Designing a Minibinder for a DUF1492 Domain-Containing Protein

The target was a DUF1492 domain-containing protein.

Target sequence: MTTKEYLSQVYLLSVRVRTKQQQAAELRNNISGVSGIDYSGIKVQVTPTPKMQDSIDRLISLEELIAQEILELEQKKEKIVNQINRLRSPLHIQILKMRYIDFLGWEKIAKQTKYSTRQIYRLHQNAIREFQERNKI

Starting binder: SKITEEQLRKLVESVVEEAKSKVREFLKDKKSDKEIDEKLDTMVQEINDRFDILASWIPKGLITKAEVKIEVDAIGKGAKKFLEELLDLAKANQ

Structure prediction before any mutation:
């Protein structure tokens, strides 16, 4: 595993969470569109159809997976932030956090730090090298 | 059900070539601008970097076809927004 791949684990977990959140939102919309619950003020217990029950079960399972993956994402983020904070260069720390924790693109990093993109690429290479040295990754 | 590394490479090539083609068409009748060229290079670098990391996940089984599709769509939307901003900058520089 390269250092970039290691640092990109936060990004990987974020993609997994977003995908499942989108799937949950689609599933919730489908359930709401099918339920036909009467809101006229009459309390009615609605017994789901077998197909609706399967969708509700899938939604519950999916929400549990999302919660677990958010926890994994936050734990991984904390570990990698702690490893980034071990670097001696404040500028290298800033660049790695902006790129690998905040997912900023190179143009936005250059704009916010007021460095050229060429300078940012060089700083990133040096920051990766320092990360490797300090963390042996 | 899983996207192959070859399929991702073809998607990367397509996205990069589409971006380059759009900039070439815009600049066809206009003088090249160093700032515009550098920002285009930055966009190409960004696309390549994102696809390199996605490609590293595919053979390891770390990413699904659905996840790749969603993320490729997000990268494409970001590139489109950047191109719009780049074209606006090019107009201001004229």

All structures were computed, and whether a mutation strengthened, weakened or maintained binding was likewise predicted rather than measured.

1. The starting binder, the first template, received Asp49 to Trp, Ile70 to Leu and Glu71 to Met. On the target, Asp49 had bonded to Arg99 and Trp106, Ile70 had rested against Thr19 and Gln22, and Glu71 had engaged Tyr11, Val15 and Arg18. The thing to know about these mutations is that they greatly weakened the predicted interaction. No reliable complex emerged, perhaps because hydrophobic side chains could not replace the acids' salt bridges to the arginines.

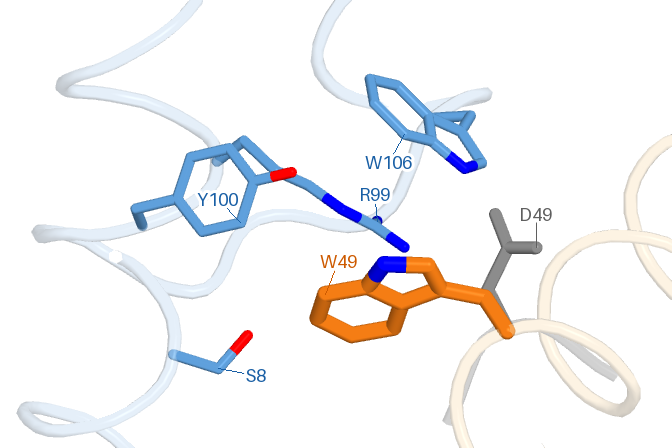
Asp49 to Trp near the target's Arg99 and Trp106, with the old side chain gray, the new one orange and target residues blue. Each close-up shows one of several predicted models, with close polar atoms joined by dashes; the description keeps to bonds found in a majority of the models.

2. Next came Arg50 to Lys and Glu67 to Pro. Arg50 had hydrogen-bonded to the target's Phe103 backbone, while Glu67 had lain against its Val15, Arg16 and Thr19 and paired with its Lys20. This design's predicted engagement with the target faded sharply, and its position became uncertain. Proline, uncharged and unable to donate a backbone hydrogen bond, may have disturbed the binder's third helix.

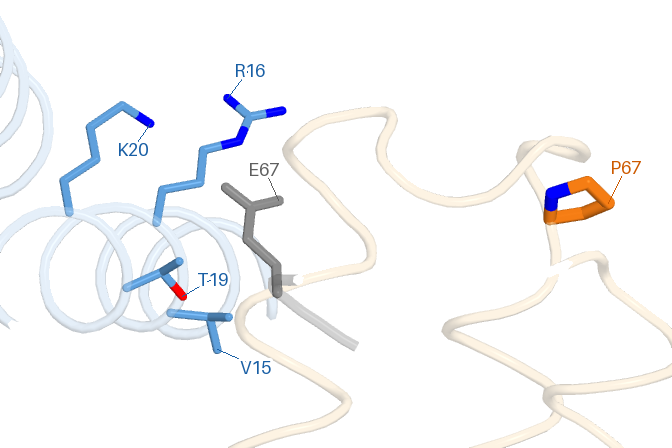
Glu67 to Pro, overlaid on the template's pose, with the target's Val15, Arg16, Thr19 and Lys20.

3. Glu67 to Pro was then combined with Lys39 to Arg, at a position that had formed a salt bridge with the target's Glu107. What this pair did, basically, was reduce predicted binding. Arg39 kept the bridge, but Pro67 reached only the target's Thr19, making proline the likelier cause.

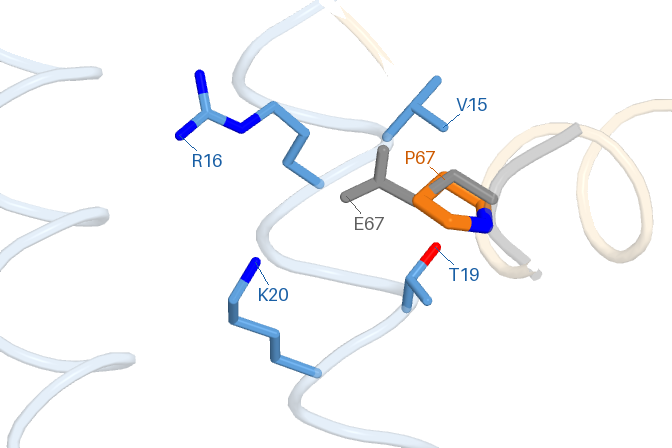
Glu67 to Pro beside the target's Val15, Arg16, Thr19 and Lys20.

4. This design carried Asp49 to Met and Leu62 to Met. Asp49 had held the target's Arg99 and Trp106; Leu62, in a loop, had touched the target's Leu12 and made a backbone hydrogen bond to its Arg16. The modelled interface bound much worse and could not be placed with confidence. Losing the acid at 49 was again a plausible reason, though it was not tested alone.

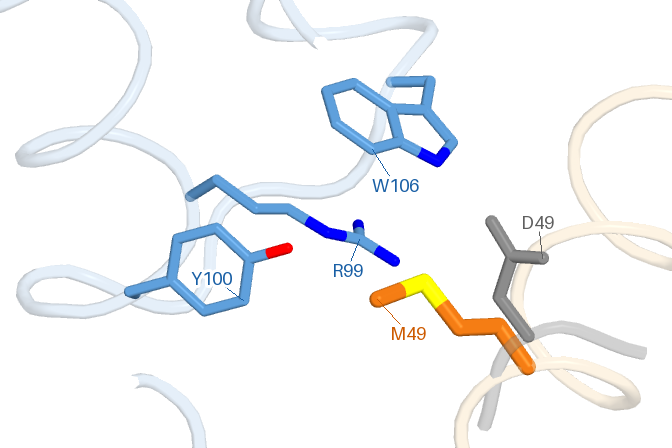
Asp49 to Met near the target's Arg99, Tyr100 and Trp106.

5. The mutations were Arg50 to Glu, Trp57 to Phe and Glu67 to Leu. On the target, Arg50 had bonded to Phe103 despite the like charge of nearby Arg99, Trp57 had covered Ser8, Tyr11 and Leu12, and Glu67 had spanned Val15, Arg16, Thr19 and Lys20. Together they severely weakened the predicted interaction. With no dependable structure, the cause stayed open: a smaller ring, a lost hydrogen bond or a lost salt bridge could each have contributed.

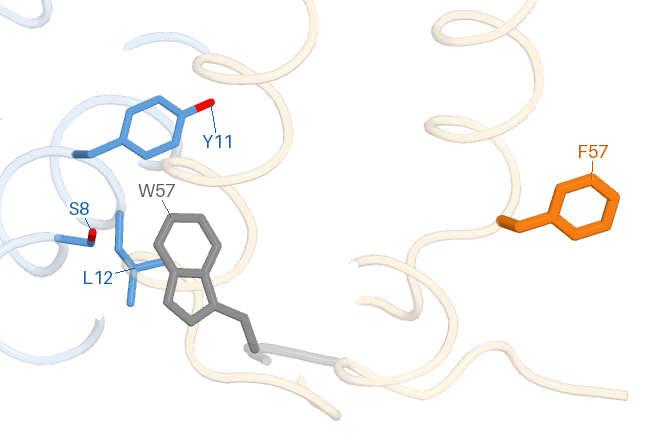
Trp57 to Phe, overlaid on the template's pose, with the target's Ser8, Tyr11 and Leu12.

6. This design combined Glu46 to Asp, Ile53 to Leu and Glu67 to Asp. Glu46 had paired with the target's Arg99 and lain against Gly105 and Trp106, Ile53 had touched its Glu5, Ser8 and Tyr11, and Glu67 had sat by its Val15, Arg16, Thr19 and Lys20. Predicted engagement intensified, and this became the template. Asp46 added a hydrogen bond to the target's Trp106, and Asp67 traded the Lys20 bridge for a hydrogen bond to Thr19, while the binder lost its hold on the target's Glu5. Shorter acids may have positioned their carboxylates better, but no mutation could be credited individually.

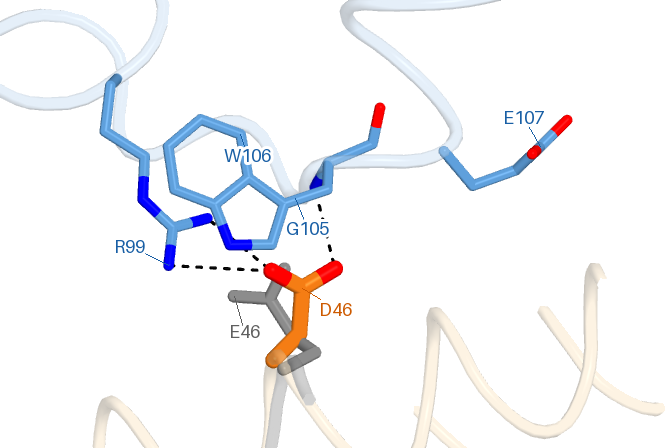
Glu46 to Asp among the target's Arg99, Gly105, Trp106 and Glu107.

7. The new template received Asp46 to Glu, Asp49 to Gly and Arg50 to Trp. Both aspartates had bonded to the target's Arg99 and Trp106, and Arg50 had contacted its Tyr11 and Phe103. The effect was to reduce predicted binding. Glu46 gave up the extra hydrogen bond, Gly49 made no lasting contact, and Trp50 lay against the target's Tyr11 and Arg99 without bonding to Phe103. The added bulk apparently did not repay the lost polar bonds.

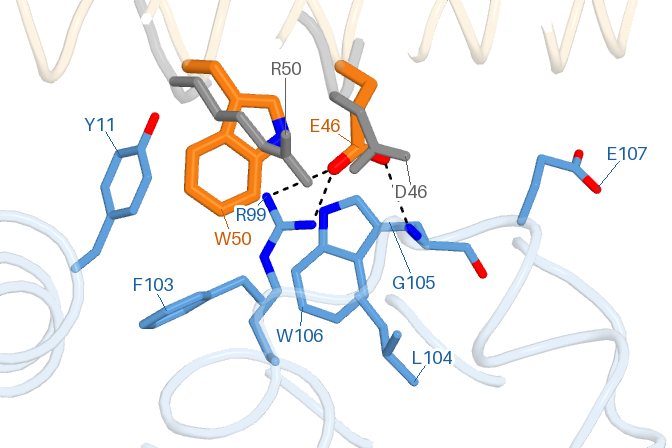
Asp46 to Glu and Arg50 to Trp near the target's Tyr11, Arg99, Phe103 and Trp106.

8. Lys39 to Asn altered the partner of the target's Glu107, and Ala66 to Ser altered a residue that had only grazed its Thr19 and Gln23. The computed interface bound worse. Ser66 hydrogen-bonded to Gln23, but Asn39 lost the salt bridge, and the binder's Asp46, Leu53 and Asp67 each lost some contact. That wider loosening may have mattered more than the bridge.

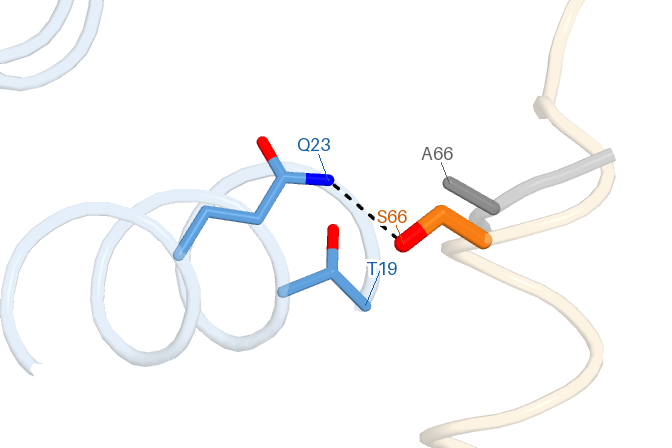
Ala66 to Ser beside the target's Thr19 and Gln23.

9. Next were Asp67 to Glu, Glu71 to Asp and Phe82 to Leu. On the target, Asp67 had hydrogen-bonded to Thr19, Glu71 had bonded to Tyr11 and Arg18, and Phe82 had leaned on Glu107. These mutations greatly weakened the predicted interaction, leaving no trustworthy pose. Since the starting binder had docked with Glu67, suspicion fell more on the shortened side chains at 71 and 82.

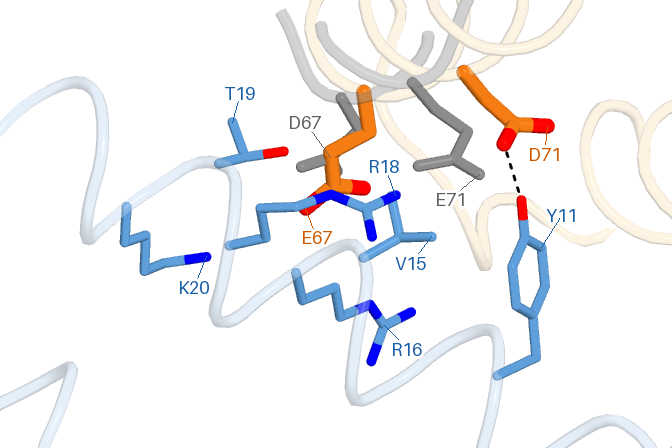
Asp67 to Glu and Glu71 to Asp near the target's Tyr11, Arg16, Arg18 and Thr19.

10. This design carried Arg50 to Pro, Ile70 to Ala and Phe82 to Tyr. Arg50 had met the target's Tyr11 and Phe103, Ile70 its Thr19 and Gln22, and Phe82 its Glu107. Predicted engagement fell steeply. Tyr82 kept its contact, but Pro50 lost the bond to Phe103 and Ala70 scarcely reached its neighbors. Proline probably strained the second helix, and alanine may have left a gap.

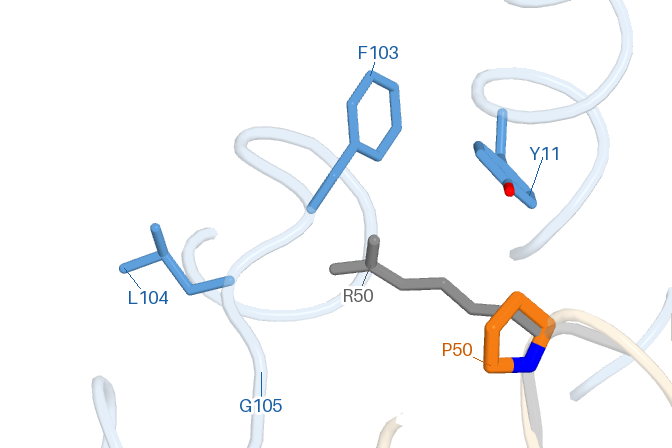
Arg50 to Pro near the target's Tyr11, Phe103, Leu104 and Gly105.

11. The mutations were Thr42 to Ala and Gln45 to Ala. Thr42 had touched the target's Trp106, Glu107 and Thr117, while Gln45 had brushed its Trp106 and Tyr121. What they did, basically, was leave predicted binding about as it was, and the template stayed. Ala42 retained only Glu107 and Ala45 remained marginal, suggesting that neither original side chain was essential.

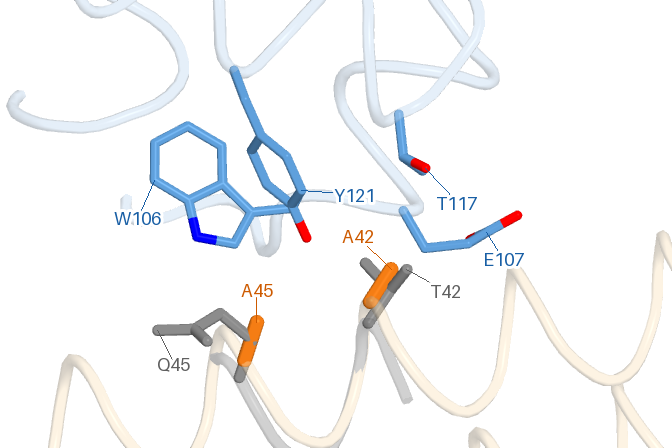
Thr42 to Ala and Gln45 to Ala near the target's Trp106, Glu107, Thr117 and Tyr121.

12. Lys39 to Glu and Glu71 to Lys reversed the charges of residues that had paired with the target's Glu107 and Arg18, respectively. The modelled interface bound far worse, with no settled arrangement. Each new side chain would have faced a like charge, so repulsion was the natural inference.

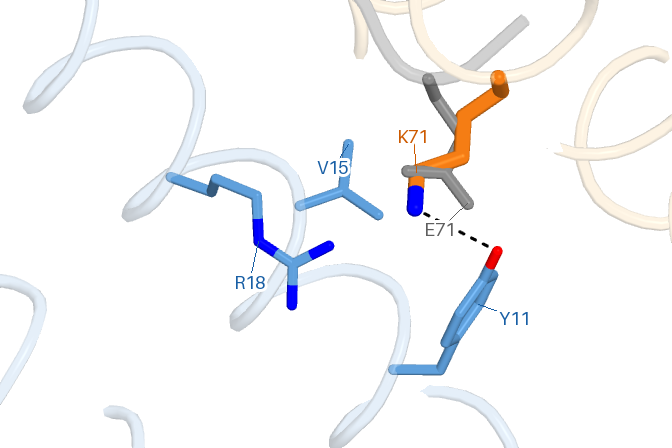
Glu71 to Lys near the target's Tyr11, Val15 and Arg18.

13. Asp46 to Trp and Ile70 to Tyr introduced aromatic rings. Asp46 had engaged the target's Arg99, Gly105 and Trp106, and Ile70 its Thr19 and Gln22. The pair weakened the predicted interaction. Tyr70 extended to the target's Gln23 and hydrogen-bonded to its Glu26, but Trp46 merely skimmed Gly105. Losing the acid's bonds probably outweighed the gains at 70.

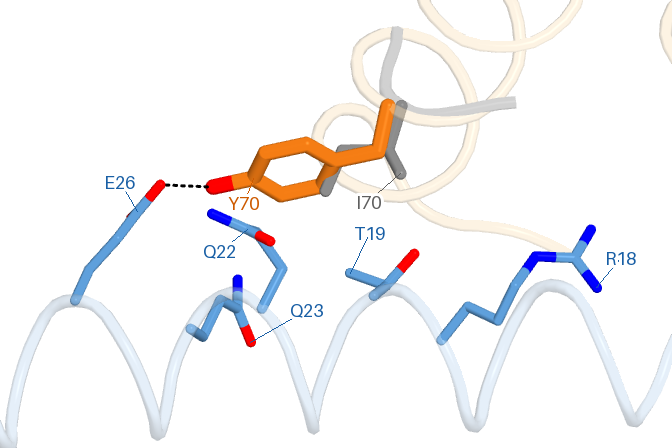
Ile70 to Tyr among the target's Thr19, Gln22, Gln23 and Glu26.

14. Next came Leu62 to Asn and Asp67 to Val. Leu62 had contacted the target's Leu12 and Arg16, and Asp67 its Val15, Arg16 and Thr19. This design's expected engagement faded drastically. Asn62 kept only Leu12, Val67 kept only Thr19 without the hydrogen bond, and the binder's Trp57 slipped off the target's Tyr11. Releasing Arg16 from both positions may have loosened the whole region.

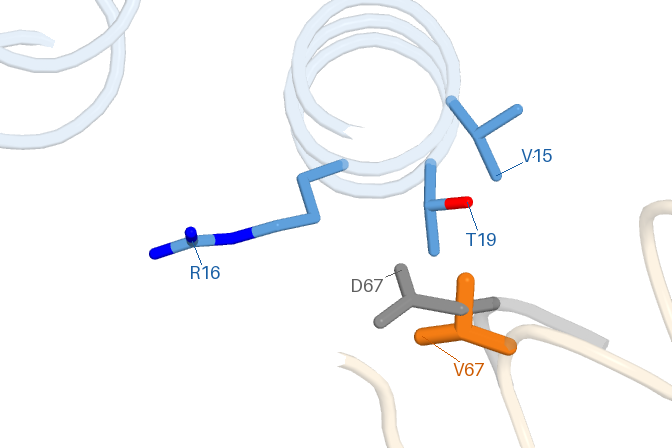
Asp67 to Val beside the target's Val15, Arg16 and Thr19.

15. This design combined Arg50 to Lys, Leu62 to Glu and Ile70 to Asn. On the target, the old residues had touched Tyr11 and Phe103, Leu12 and Arg16, and Thr19 and Gln22, respectively. Predicted binding was left essentially unchanged, so the template was retained. Lys50 lost the Phe103 bond, but Glu62 added a salt bridge to Arg16 and Asn70 hydrogen-bonded to Gln22. Gains and losses may have cancelled.

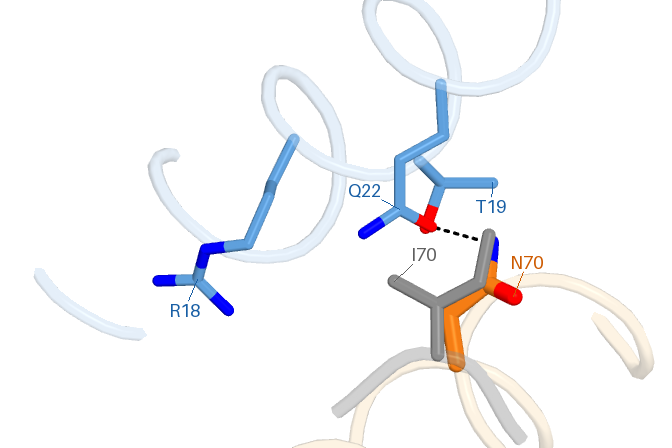
Ile70 to Asn near the target's Arg18, Thr19 and Gln22.

16. Lys39 to Gln and Ile70 to Arg changed residues that had met the target's Glu107 and its Thr19 and Gln22, respectively. The computed interface bound about the same, and neither mutation was kept. The salt bridges of binder residues 39 and 71 disappeared, but Arg70 hydrogen-bonded to the target's Thr19 and the binder's Thr42 to its Thr117. These new bonds possibly compensated.

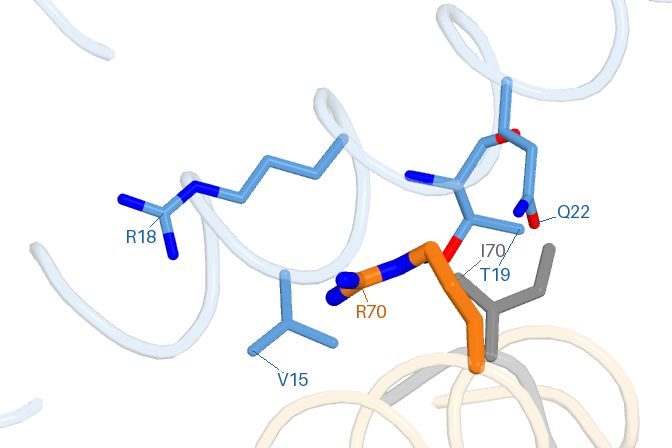
Ile70 to Arg among the target's Val15, Arg18, Thr19 and Gln22.

17. The template received Val15 to Met and Thr42 to Ala. The binder's Val15, in its first helix, had made no persistent target contact; Thr42 had touched the target's Trp106, Glu107 and Thr117. The pair strengthened the predicted interaction and was kept. Met15 stayed off the target, Ala42 touched only Glu107, and Gln45 settled against Trp106 as Asp46 lost some contact there. The contacts did not explain the gain. Since Ala42 had appeared in a neutral design, an indirect effect of Met15 was possible but unproven.

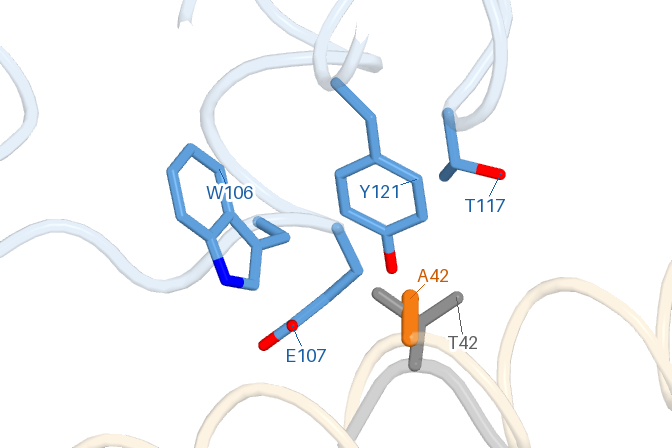
Thr42 to Ala near the target's Trp106, Glu107, Thr117 and Tyr121.

Design 17 was the best overall, with a confidently modelled interface and better predicted binding than the start. It carried Val15 to Met, Thr42 to Ala, Glu46 to Asp, Ile53 to Leu and Glu67 to Asp.

Final binder: SKITEEQLRKLVESMVEEAKSKVREFLKDKKSDKEIDEKLDAMVQDINDRFDLLASWIPKGLITKADVKIEVDAIGKGAKKFLEELLDLAKANQ

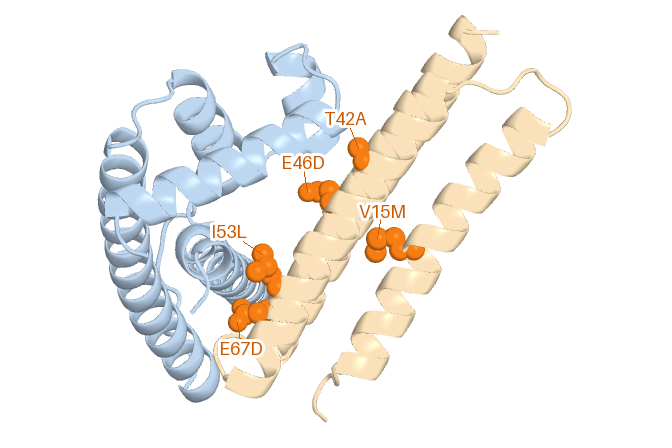
The final complex, with the target pale blue, the binder pale orange and side chains that differ from the start as orange spheres.

The predictions favored acids on the binder's second and third helices: Asp46 and Asp49 facing the target's Arg99 and Trp106, Asp67 by its Arg16 and Thr19, and Glu71 reaching its Tyr11 and Arg18. Between these sites, the binder's Leu53, Trp57 and Leu62 supplied hydrophobic cover for the target's Ser8, Tyr11 and Leu12, while Arg50 bonded to the target's Phe103 backbone and Phe82 rested on its Glu107. Binder positions 42 and 45 tolerated alanine, and neutral designs accommodated Gln39, Lys50, Glu62, and Asn or Arg at 70.

Because mutations always came in groups, these preferences remain inferences. The predictions argued against replacing the four acids with nonpolar residues, placing like charges opposite the target's Arg18 and Glu107, and putting proline in either binding helix.